Designing a nanobody against a DUF695 domain-containing protein

The target is a DUF695 domain-containing protein from Xanthomonadaceae.

Target sequence: MDTDRQDWTLYDTDDAEDGPRVWQIREAFPDGLKPAAFPVAVIVEWQYADEGLPDPDTLAALHAFEADLAPLDAPEGDALLTHVIRGGGISELCWYVRDQEAFMQGFNQVLAGKPRYPLAIEFLEDPEWDYRRSIVENFAH

Starting nanobody, numbered sequentially along the chain: QVQLVETGGGLVQPGGSLRLSCTASGFDENTILLTWYRQAPGKQRELVAVIRRNSSLKNYTDSVRGRFTISRDNTKNMVYLQMNSLKPEDTAVYYCNVGSSTSWGQGTQVTVSS

The two are predicted to dock like this:
Amino acid sequence: MDTDRQDWTLYDTDDAEDGPRVWQIREAFPDGLKPAAFPVAVIVEWQYADEGLPDPDTLAALHAFEADLAPLDAPEGDALLTHVIRGGGISELCWYVRDQEAFMQGFNQVLAGKPRYPLAIEFLEDPEWDYRRSIVENFAH
Amino acid sequence: QVQLVETGGGLVQPGGSLRLSCTASGFDENTILLTWYRQAPGKQRELVAVIRRNSSLKNYTDSVRGRFTISRDNTKNMVYLQMNSLKPEDTAVYYCNVGSSTSWGQGTQVTVSS
Repeated sequence: MDTDRQDWTLYDTDDAEDGPRVWQIREAFPDGLKPAAFPVAVIVEWQYADEGLPDPDTLAALHAFEADLAPLDAPEGDALLTHVIRGGGISELCWYVRDQEAFMQGFNQVLAGKPRYPLAIEFLEDPEWDYRRSIVENFAH
Repeated sequence: QVQLVETGGGLVQPGGSLRLSCTASGFDENTILLTWYRQAPGKQRELVAVIRRNSSLKNYTDSVRGRFTISRDNTKNMVYLQMNSLKPEDTAVYYCNVGSSTSWGQGTQVTVSS
């Protein structure tokens, strides 16, 4: 994923309760976008360690995986990557999608022929984007 | 079928504390996403807190940040919500949920009133 575009913000945090985190958060969306049109959060997690930030070799593997998934971010289409978070031994990617089944078909097609990555996938019905809001509000004040 | 049981609610004065508990059939250490929601009378259900595997990532809505703490105990298949410095606006039925589950428990009533 290319998260160094101008419509993304990168934060580094390290507090006593949560430990170090790197947050890449999409800040700009297509004009007229309605969150309710993308009502499902698709959360993909890769556990790379028990805790902490990834070491350089792990980070390179995560970036290669994110590059493989880059076609799934289609802001003019059916899915929007909204954040990438690393820390606590876990990398998380989140899309908001119009249709869960269609997204997963594309997800599986993009990864066809690739190594089996150690992924866990969750879905959250979130038409008001409360999950994204809880993340963005970390940084609003 | 996932069954969700919330407990620990009650009537408490402003500034008080409560600890909510949730059990879910089929919940274990590999369950990725555990959540607490709440619903006040006449309002839509809103997200309160989220916790991931290994307690590695927690998120809170602004209105509870710094006052509420989500935690999970994978050995007991429990998720908890520690609520401190309670306010009247925290009055709601609280629900837990497991990731992609579309089933809801009955919830547990929290009432903050003098």

Every structure and binding effect described here is a computational prediction, not a measurement.

Briefly, what is L57D predicted to do to binding? Result: it improves it. In the binder's CDR2, Leu57 lies against target Arg21, Trp23 and Ile85. Asp57 trades that packing for a salt bridge with Arg21, which probably outweighs the nearby like charge of target Asp18. Binder Leu33 also gains a backbone hydrogen bond to target Glu122, while Ser100 loses one. This candidate becomes the parent sequence, the best design so far and the basis for the next mutation.

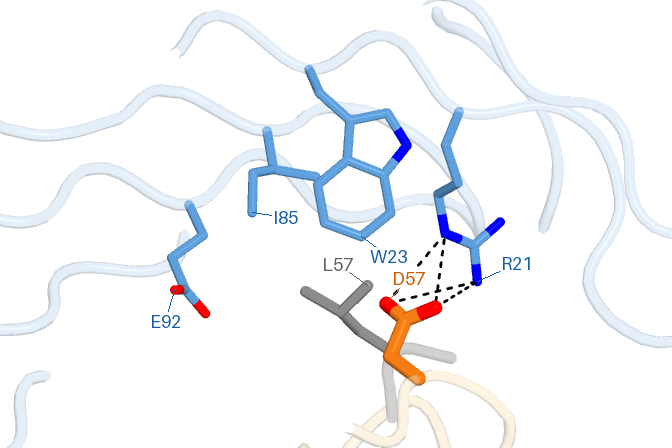
L57D beside target Arg21, Trp23 and Ile85, with the old side chain gray, the new one orange and target residues blue. Dashes in these pictures mark polar contacts in a single prediction; a bond that most other predictions lack is treated as absent in the text.

How is the R52H variant predicted to bind compared with the parent sequence? Result: far more weakly. Arg52 in the binder's CDR2 forms a salt bridge with target Glu92 and a hydrogen bond to target Tyr131. Histidine is shorter and mostly uncharged, so it probably cannot replace these links, and the model finds no reliable binding arrangement. Arg52 stays.

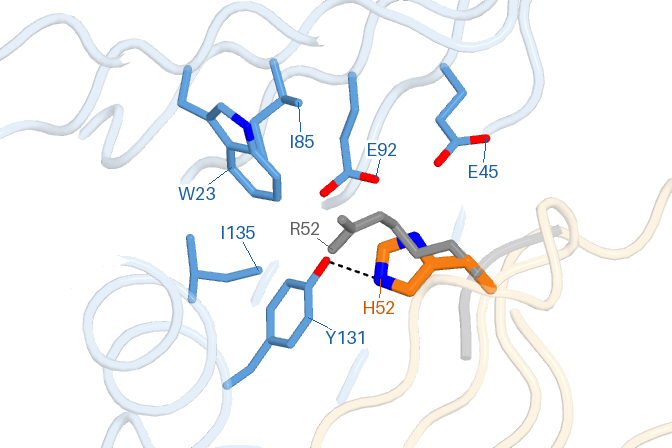
R52H with target Glu45, Glu92 and Tyr131.

Is the G99I variant predicted to be a stronger binder than the parent sequence, or a weaker one? Result: a weaker one. Gly99 in the binder's CDR3 only grazes target Glu122 and Phe123. Isoleucine rests against both and against target Leu124, but binder Ile32 and Leu33 lose their backbone hydrogen bonds to Glu122. The added bulk seems to disturb that pairing, and glycine is kept.

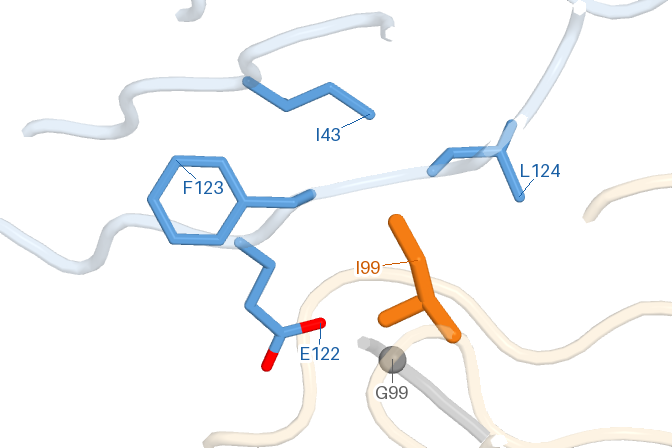
G99I with target Glu122, Phe123 and Leu124.

How does L33D rate for predicted binding? Result: very harmful, most likely. Leu33 in the binder's CDR1 nestles against target Ile43 and Tyr131 while its backbone bonds to target Glu122. With aspartate, the complex cannot be modelled with confidence. Burying a charge against nonpolar side chains, close to a glutamate, is probably too costly. Leu33 remains.

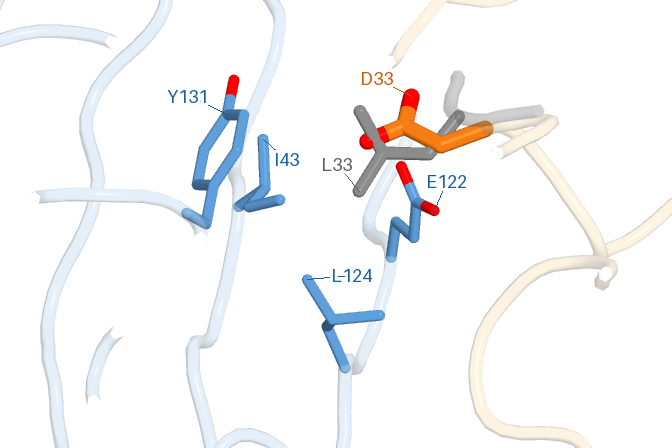
L33D with target Ile43, Glu122 and Tyr131.

Is the variant with E29D, I32T and R53A predicted to retain less affinity than the parent sequence? Result: yes, far less. Binder Glu29 has no lasting contact, but Ile32 covers target Ile43, Glu45 and Ala120 through Glu122, and Arg53 pairs with target Glu45 and touches Ile90. No dependable complex emerges. Lost nonpolar surface and lost charge are both plausible causes, which this candidate cannot separate. All three mutations are dropped.

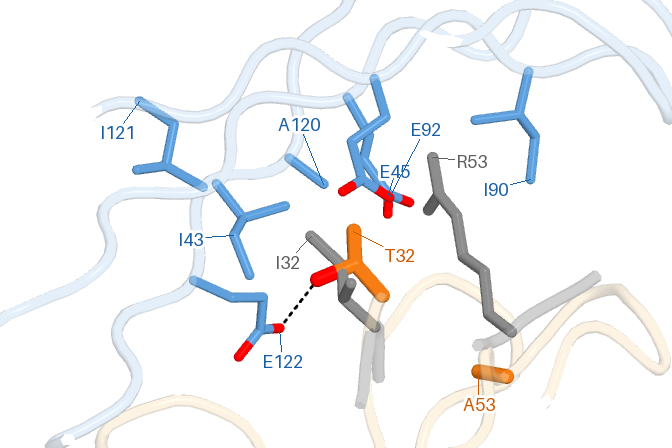
I32T and R53A with target Ile43, Glu45, Ile90 and Glu122.

Is N54F expected to hurt or help binding? Result: it hurts. Asn54 in the binder's CDR2 hydrogen-bonds to the backbone of target Gly88 and leans on target Ile90. The phenylalanine ring cannot make that bond and hardly reaches Ile90, while neighbouring binder Arg53 loses its salt bridge to target Glu45. The site appears to prefer a side chain with a polar tip. The parent sequence stands.

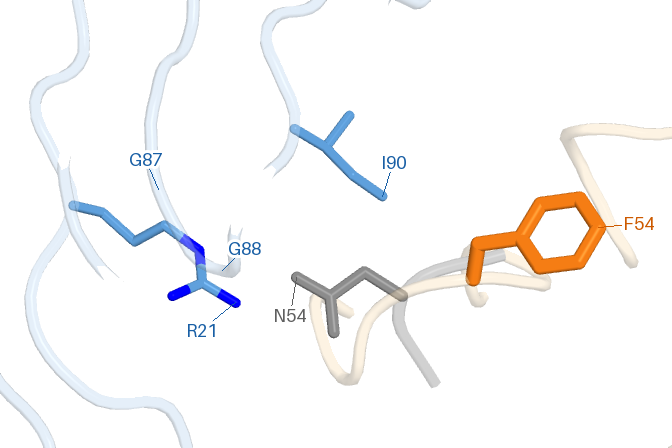
N54F with target Gly87, Gly88 and Ile90.

In brief, what is the predicted effect of V50L on binding? Result: it impairs it. Valine and leucine at this CDR2 position both sit against target Tyr131, and the only loss is a hydrogen bond from binder Ser56 to target Arg21. The contacts do not fully explain the result, though the larger side chain may nudge the loop. Val50 stays.

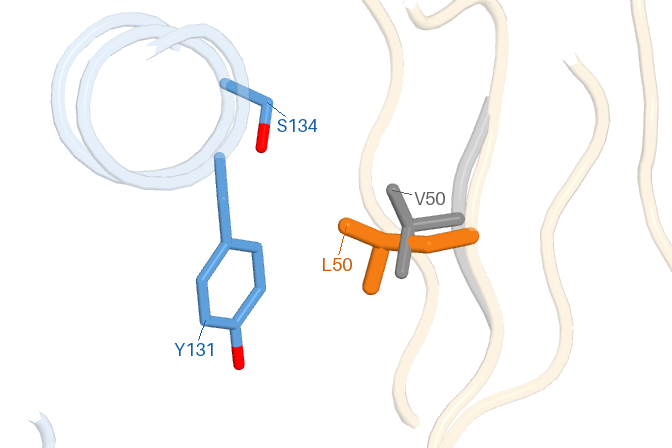
V50L with target Tyr131 and Ser134.

How does the modelled binding of G99P compare with that of the parent sequence? Result: it is weaker. Proline presses on target Glu122, which glycine only brushes. Binder Ile32 and Leu33 again lose their backbone bonds to Glu122, and binder Ser100 loses its bond to the backbone of target Phe123. Two different side chains now disrupt the same pairing, suggesting that glycine's smallness or flexibility matters. The mutation is discarded.

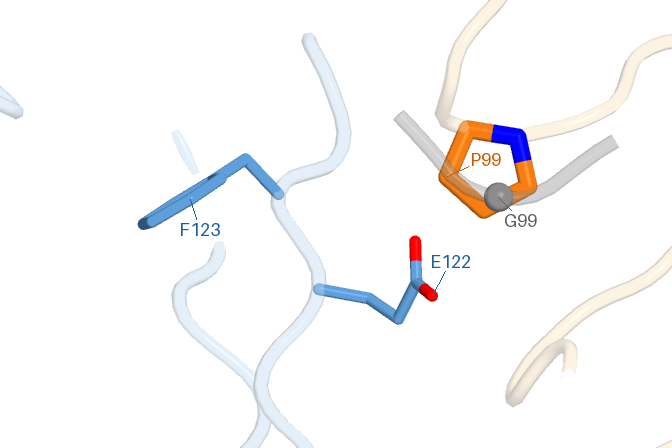
G99P with target Glu122 and Phe123.

Which better describes the prediction for G99Y, a stronger binder or a weaker one? Result: a much weaker one. With tyrosine in place of the glycine beside target Glu122 and Phe123, the model cannot place the nanobody reliably. The largest replacement fares worst, consistent with a shortage of room. Gly99 remains.

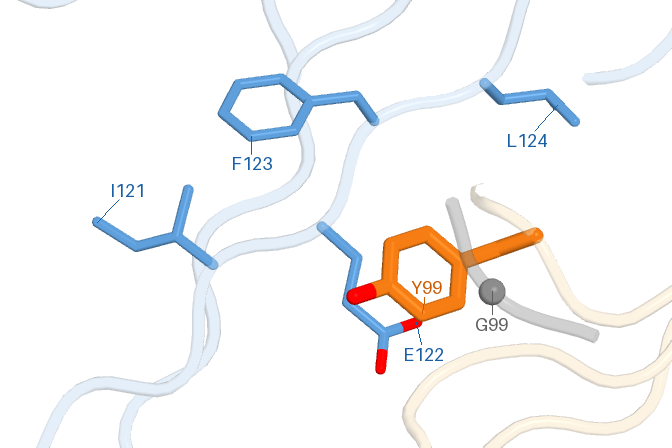
G99Y with target Ile121, Glu122, Phe123 and Leu124.

How does S55T rate as a change to predicted binding? Result: beneficial, most likely. Ser55 in the binder's CDR2 has no steady partner, whereas threonine, with its extra methyl group, reaches target Ile90. Binder Asn54 gains a hydrogen bond to target Glu45, while binder Arg53 lets go of Glu45 and Ile90. The new packing and rearranged loop apparently more than repay those losses, and this becomes the parent sequence.

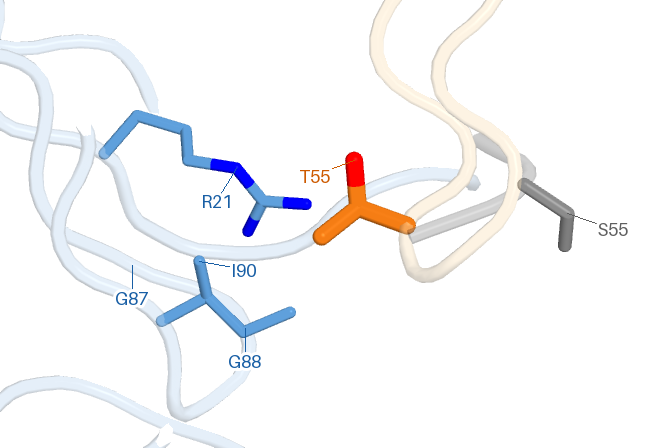
S55T with target Gly87, Gly88 and Ile90.

Does I32K leave less predicted affinity than the parent sequence has? Result: yes, much less. Lysine at this CDR1 position keeps the backbone bond to target Glu122 but loses isoleucine's contact with target Ile43, and it forms no salt bridge with the nearby glutamates. The nanobody shifts, pulling its Leu33 off target Ile43 and Tyr131 and toward Leu124. Despite its acidic surroundings, this spot seems to need nonpolar bulk. Ile32 is kept.

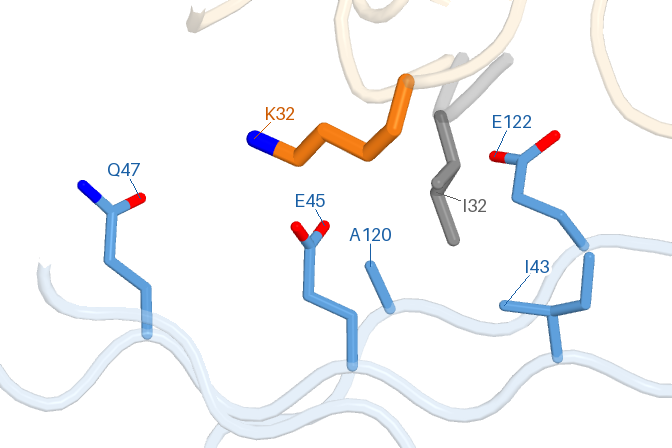
I32K with target Ile43, Glu45, Ala120 and Glu122.

Does R52G help or hurt binding in the prediction? Result: it hurts badly. Glycine removes the side chain that links the binder to target Glu92 and Tyr131, and no trustworthy complex is found. Together with the histidine variant, this suggests that arginine's reach and charge anchor the interface. Arg52 is retained.

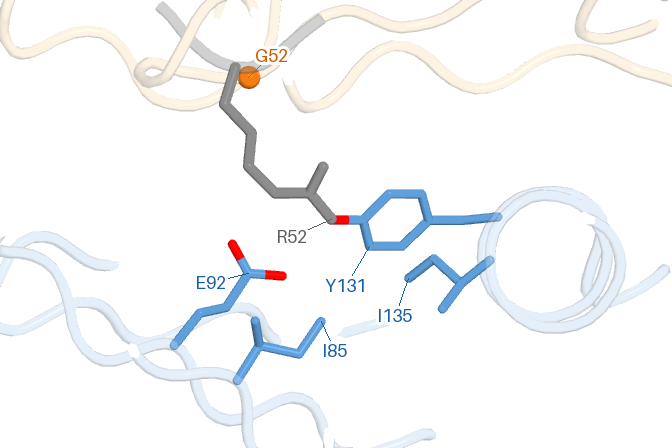
R52G with target Ile85, Glu92 and Tyr131.

Briefly, what are I32V, D57L and K58R together predicted to do to binding? Result: they impair it severely. Valine trims the binder side chain facing target Ile43, and leucine removes the charge that pairs with target Arg21. Binder Lys58 bonds to target Asn138 through its backbone, which arginine could in principle also do. The binding arrangement becomes uncertain. Undoing L57D probably contributes, but the blame cannot be divided, and none of the three is kept.

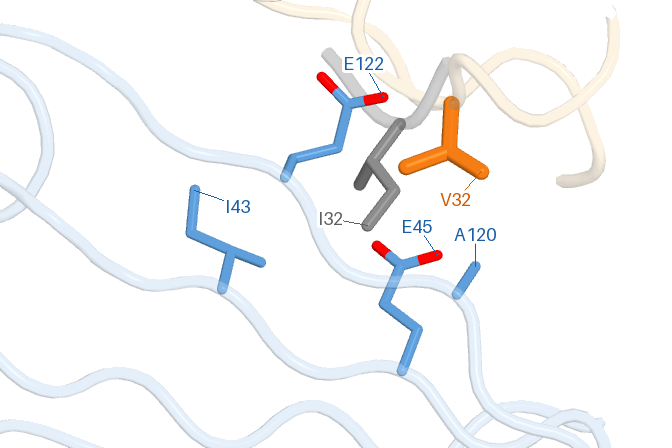
I32V with target Ile43, Glu45, Ala120 and Glu122.

How is the variant with N54R, S56T and S100D predicted to bind relative to the parent sequence? Result: more tightly. Binder Arg54 replaces asparagine's hydrogen bond to target Glu45 with a salt bridge and lies along target Ile90. Thr56 keeps serine's bond to target Asp18, and Asp100 in CDR3 settles against target Phe123, which serine only skims. The salt bridge is an appealing explanation, but this candidate does not isolate it. All three mutations enter the parent sequence.

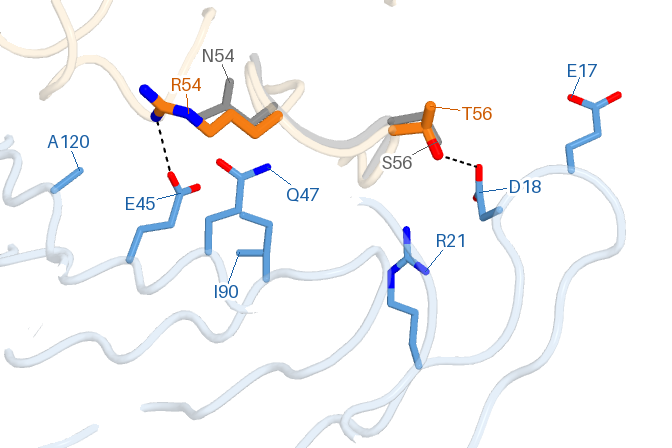
N54R and S56T with target Asp18, Glu45 and Ile90.

Do T31N, I32K and N59Y make a stronger or a weaker predicted binder? Result: a weaker one. Binder Asn31 loses threonine's faint touch on target Glu122, and Lys32 keeps only Glu122 of isoleucine's partners. Tyr59 adds target Tyr131 to asparagine's contacts with Ser134 and Ile135. The nanobody shifts, and its Arg54 loses the salt bridge to target Glu45. The shift resembles that of I32K alone, making lysine the likely culprit. The parent sequence is unchanged.

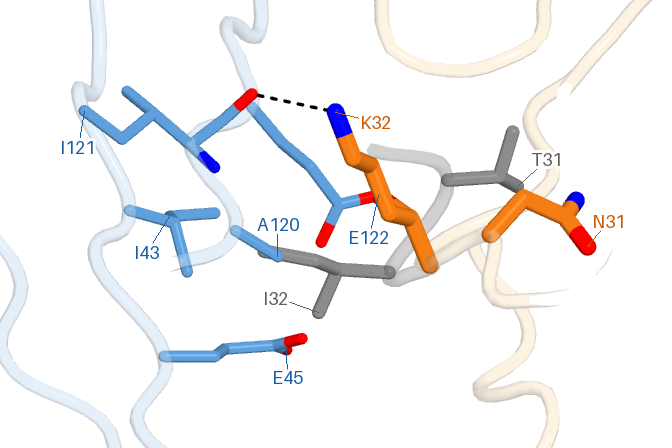
I32K and T31N with target Ile43, Glu45, Ala120 and Glu122.

How do R54K, T56S and D100S rate for predicted binding? Result: beneficial, most likely. Binder Lys54 keeps the salt bridge to target Glu45 and the contact with Ile90, and adds a hydrogen bond to target Gln47. Ser56 bonds to target Glu17 as well as Asp18, and Ser100 bonds to the backbone of target Phe123. This becomes the parent sequence. Since both serines are restored, it differs from the S55T candidate only by N54K, so lysine accounts for the net gain over that design.

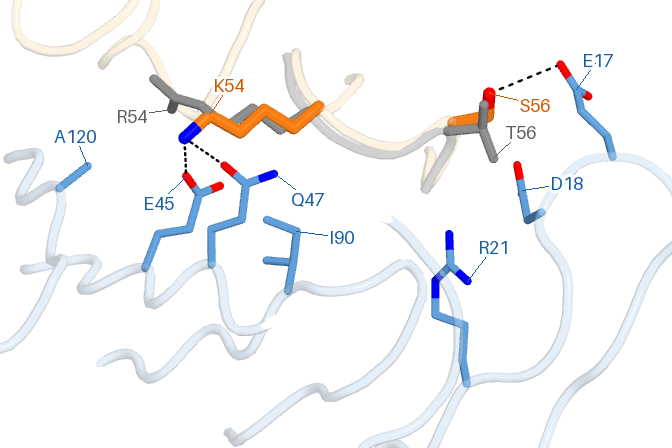
R54K and T56S with target Glu17, Asp18, Glu45 and Gln47.

Is the variant with K54R, S56G and D57E predicted to retain less affinity than the parent sequence? Result: no, it retains about the same. Binder Arg54 preserves the links to target Glu45 and Gln47, and Glu57 preserves the salt bridge to target Arg21. Gly56 gives up serine's bonds to target Glu17 and Asp18, while binder Leu47 gains a backbone bond to target Asp130. Conserved charges may explain the tie, though gains and losses could also cancel. The parent sequence is retained.

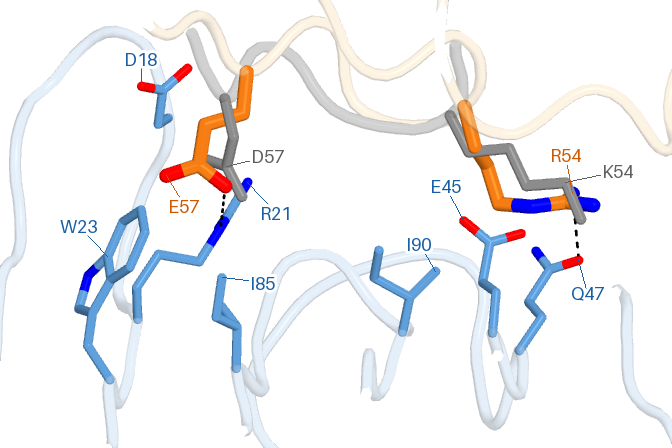
D57E and K54R with target Asp18, Arg21, Trp23, Glu45 and Gln47.

Are N30I, V50I and N59K expected to hurt or help binding? Result: they hurt greatly. Binder Asn30 scarcely meets target Ala120 and Glu122, Val50 rests on target Tyr131, and Asn59 hydrogen-bonds to target Ser134 and touches Ile135. The mutated nanobody finds no convincing placement. Crowding at position 50 would fit the V50L result, but either of the other mutations could be responsible. All are rejected.

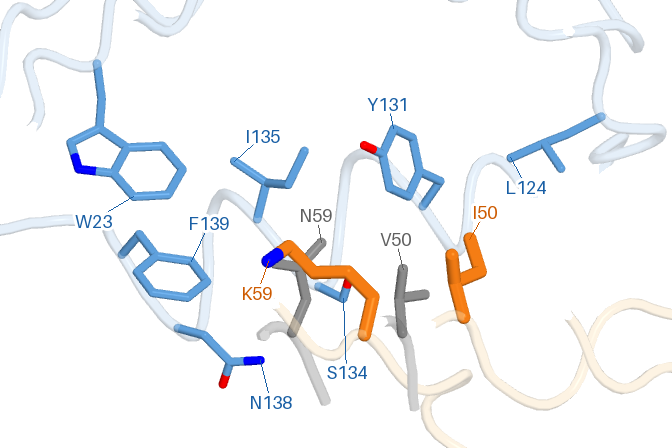
N59K and V50I with target Tyr131, Ser134 and Ile135.

The best design overall carries N54K, S55T and L57D, all in CDR2. It is predicted to bind far better than the starting nanobody, and its interface is modelled with confidence.

Final sequence: QVQLVETGGGLVQPGGSLRLSCTASGFDENTILLTWYRQAPGKQRELVAVIRRKTSDKNYTDSVRGRFTISRDNTKNMVYLQMNSLKPEDTAVYYCNVGSSTSWGQGTQVTVSS

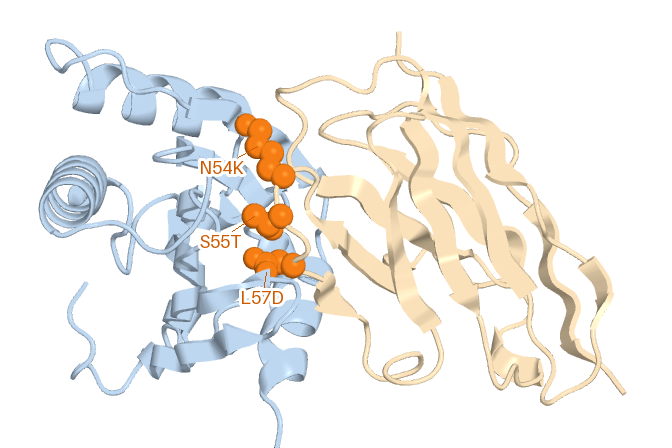
The final complex, with the target pale blue, the binder pale orange and the side chains that differ from the start as orange spheres.

For this target, the predictions favor a nonpolar centre bordered by matched charges. Binder Ile32 and Leu33 cover target Ile43 and bond through their backbones to target Glu122, with Gly99 apparently leaving room for that pairing. Binder Val50 and framework Leu47 meet target Tyr131. In CDR2, the favored residues are arginine at 52 for target Glu92 and Tyr131, lysine or perhaps arginine at 54 for target Glu45 and Gln47, threonine at 55 for target Ile90, and aspartate or perhaps glutamate at 57 for target Arg21. Binder Lys58, Asn59, Asp62 and Arg65 line the target helix from Ser134 to Asn138, though none is tested alone.

The predictions argue against charges at binder positions 32 and 33, shortening Arg52, enlarging Val50, placing phenylalanine at 54 and adding a bulky or rigid residue at 99. Extra contact appears not to pay when it costs the backbone pairing with target Glu122.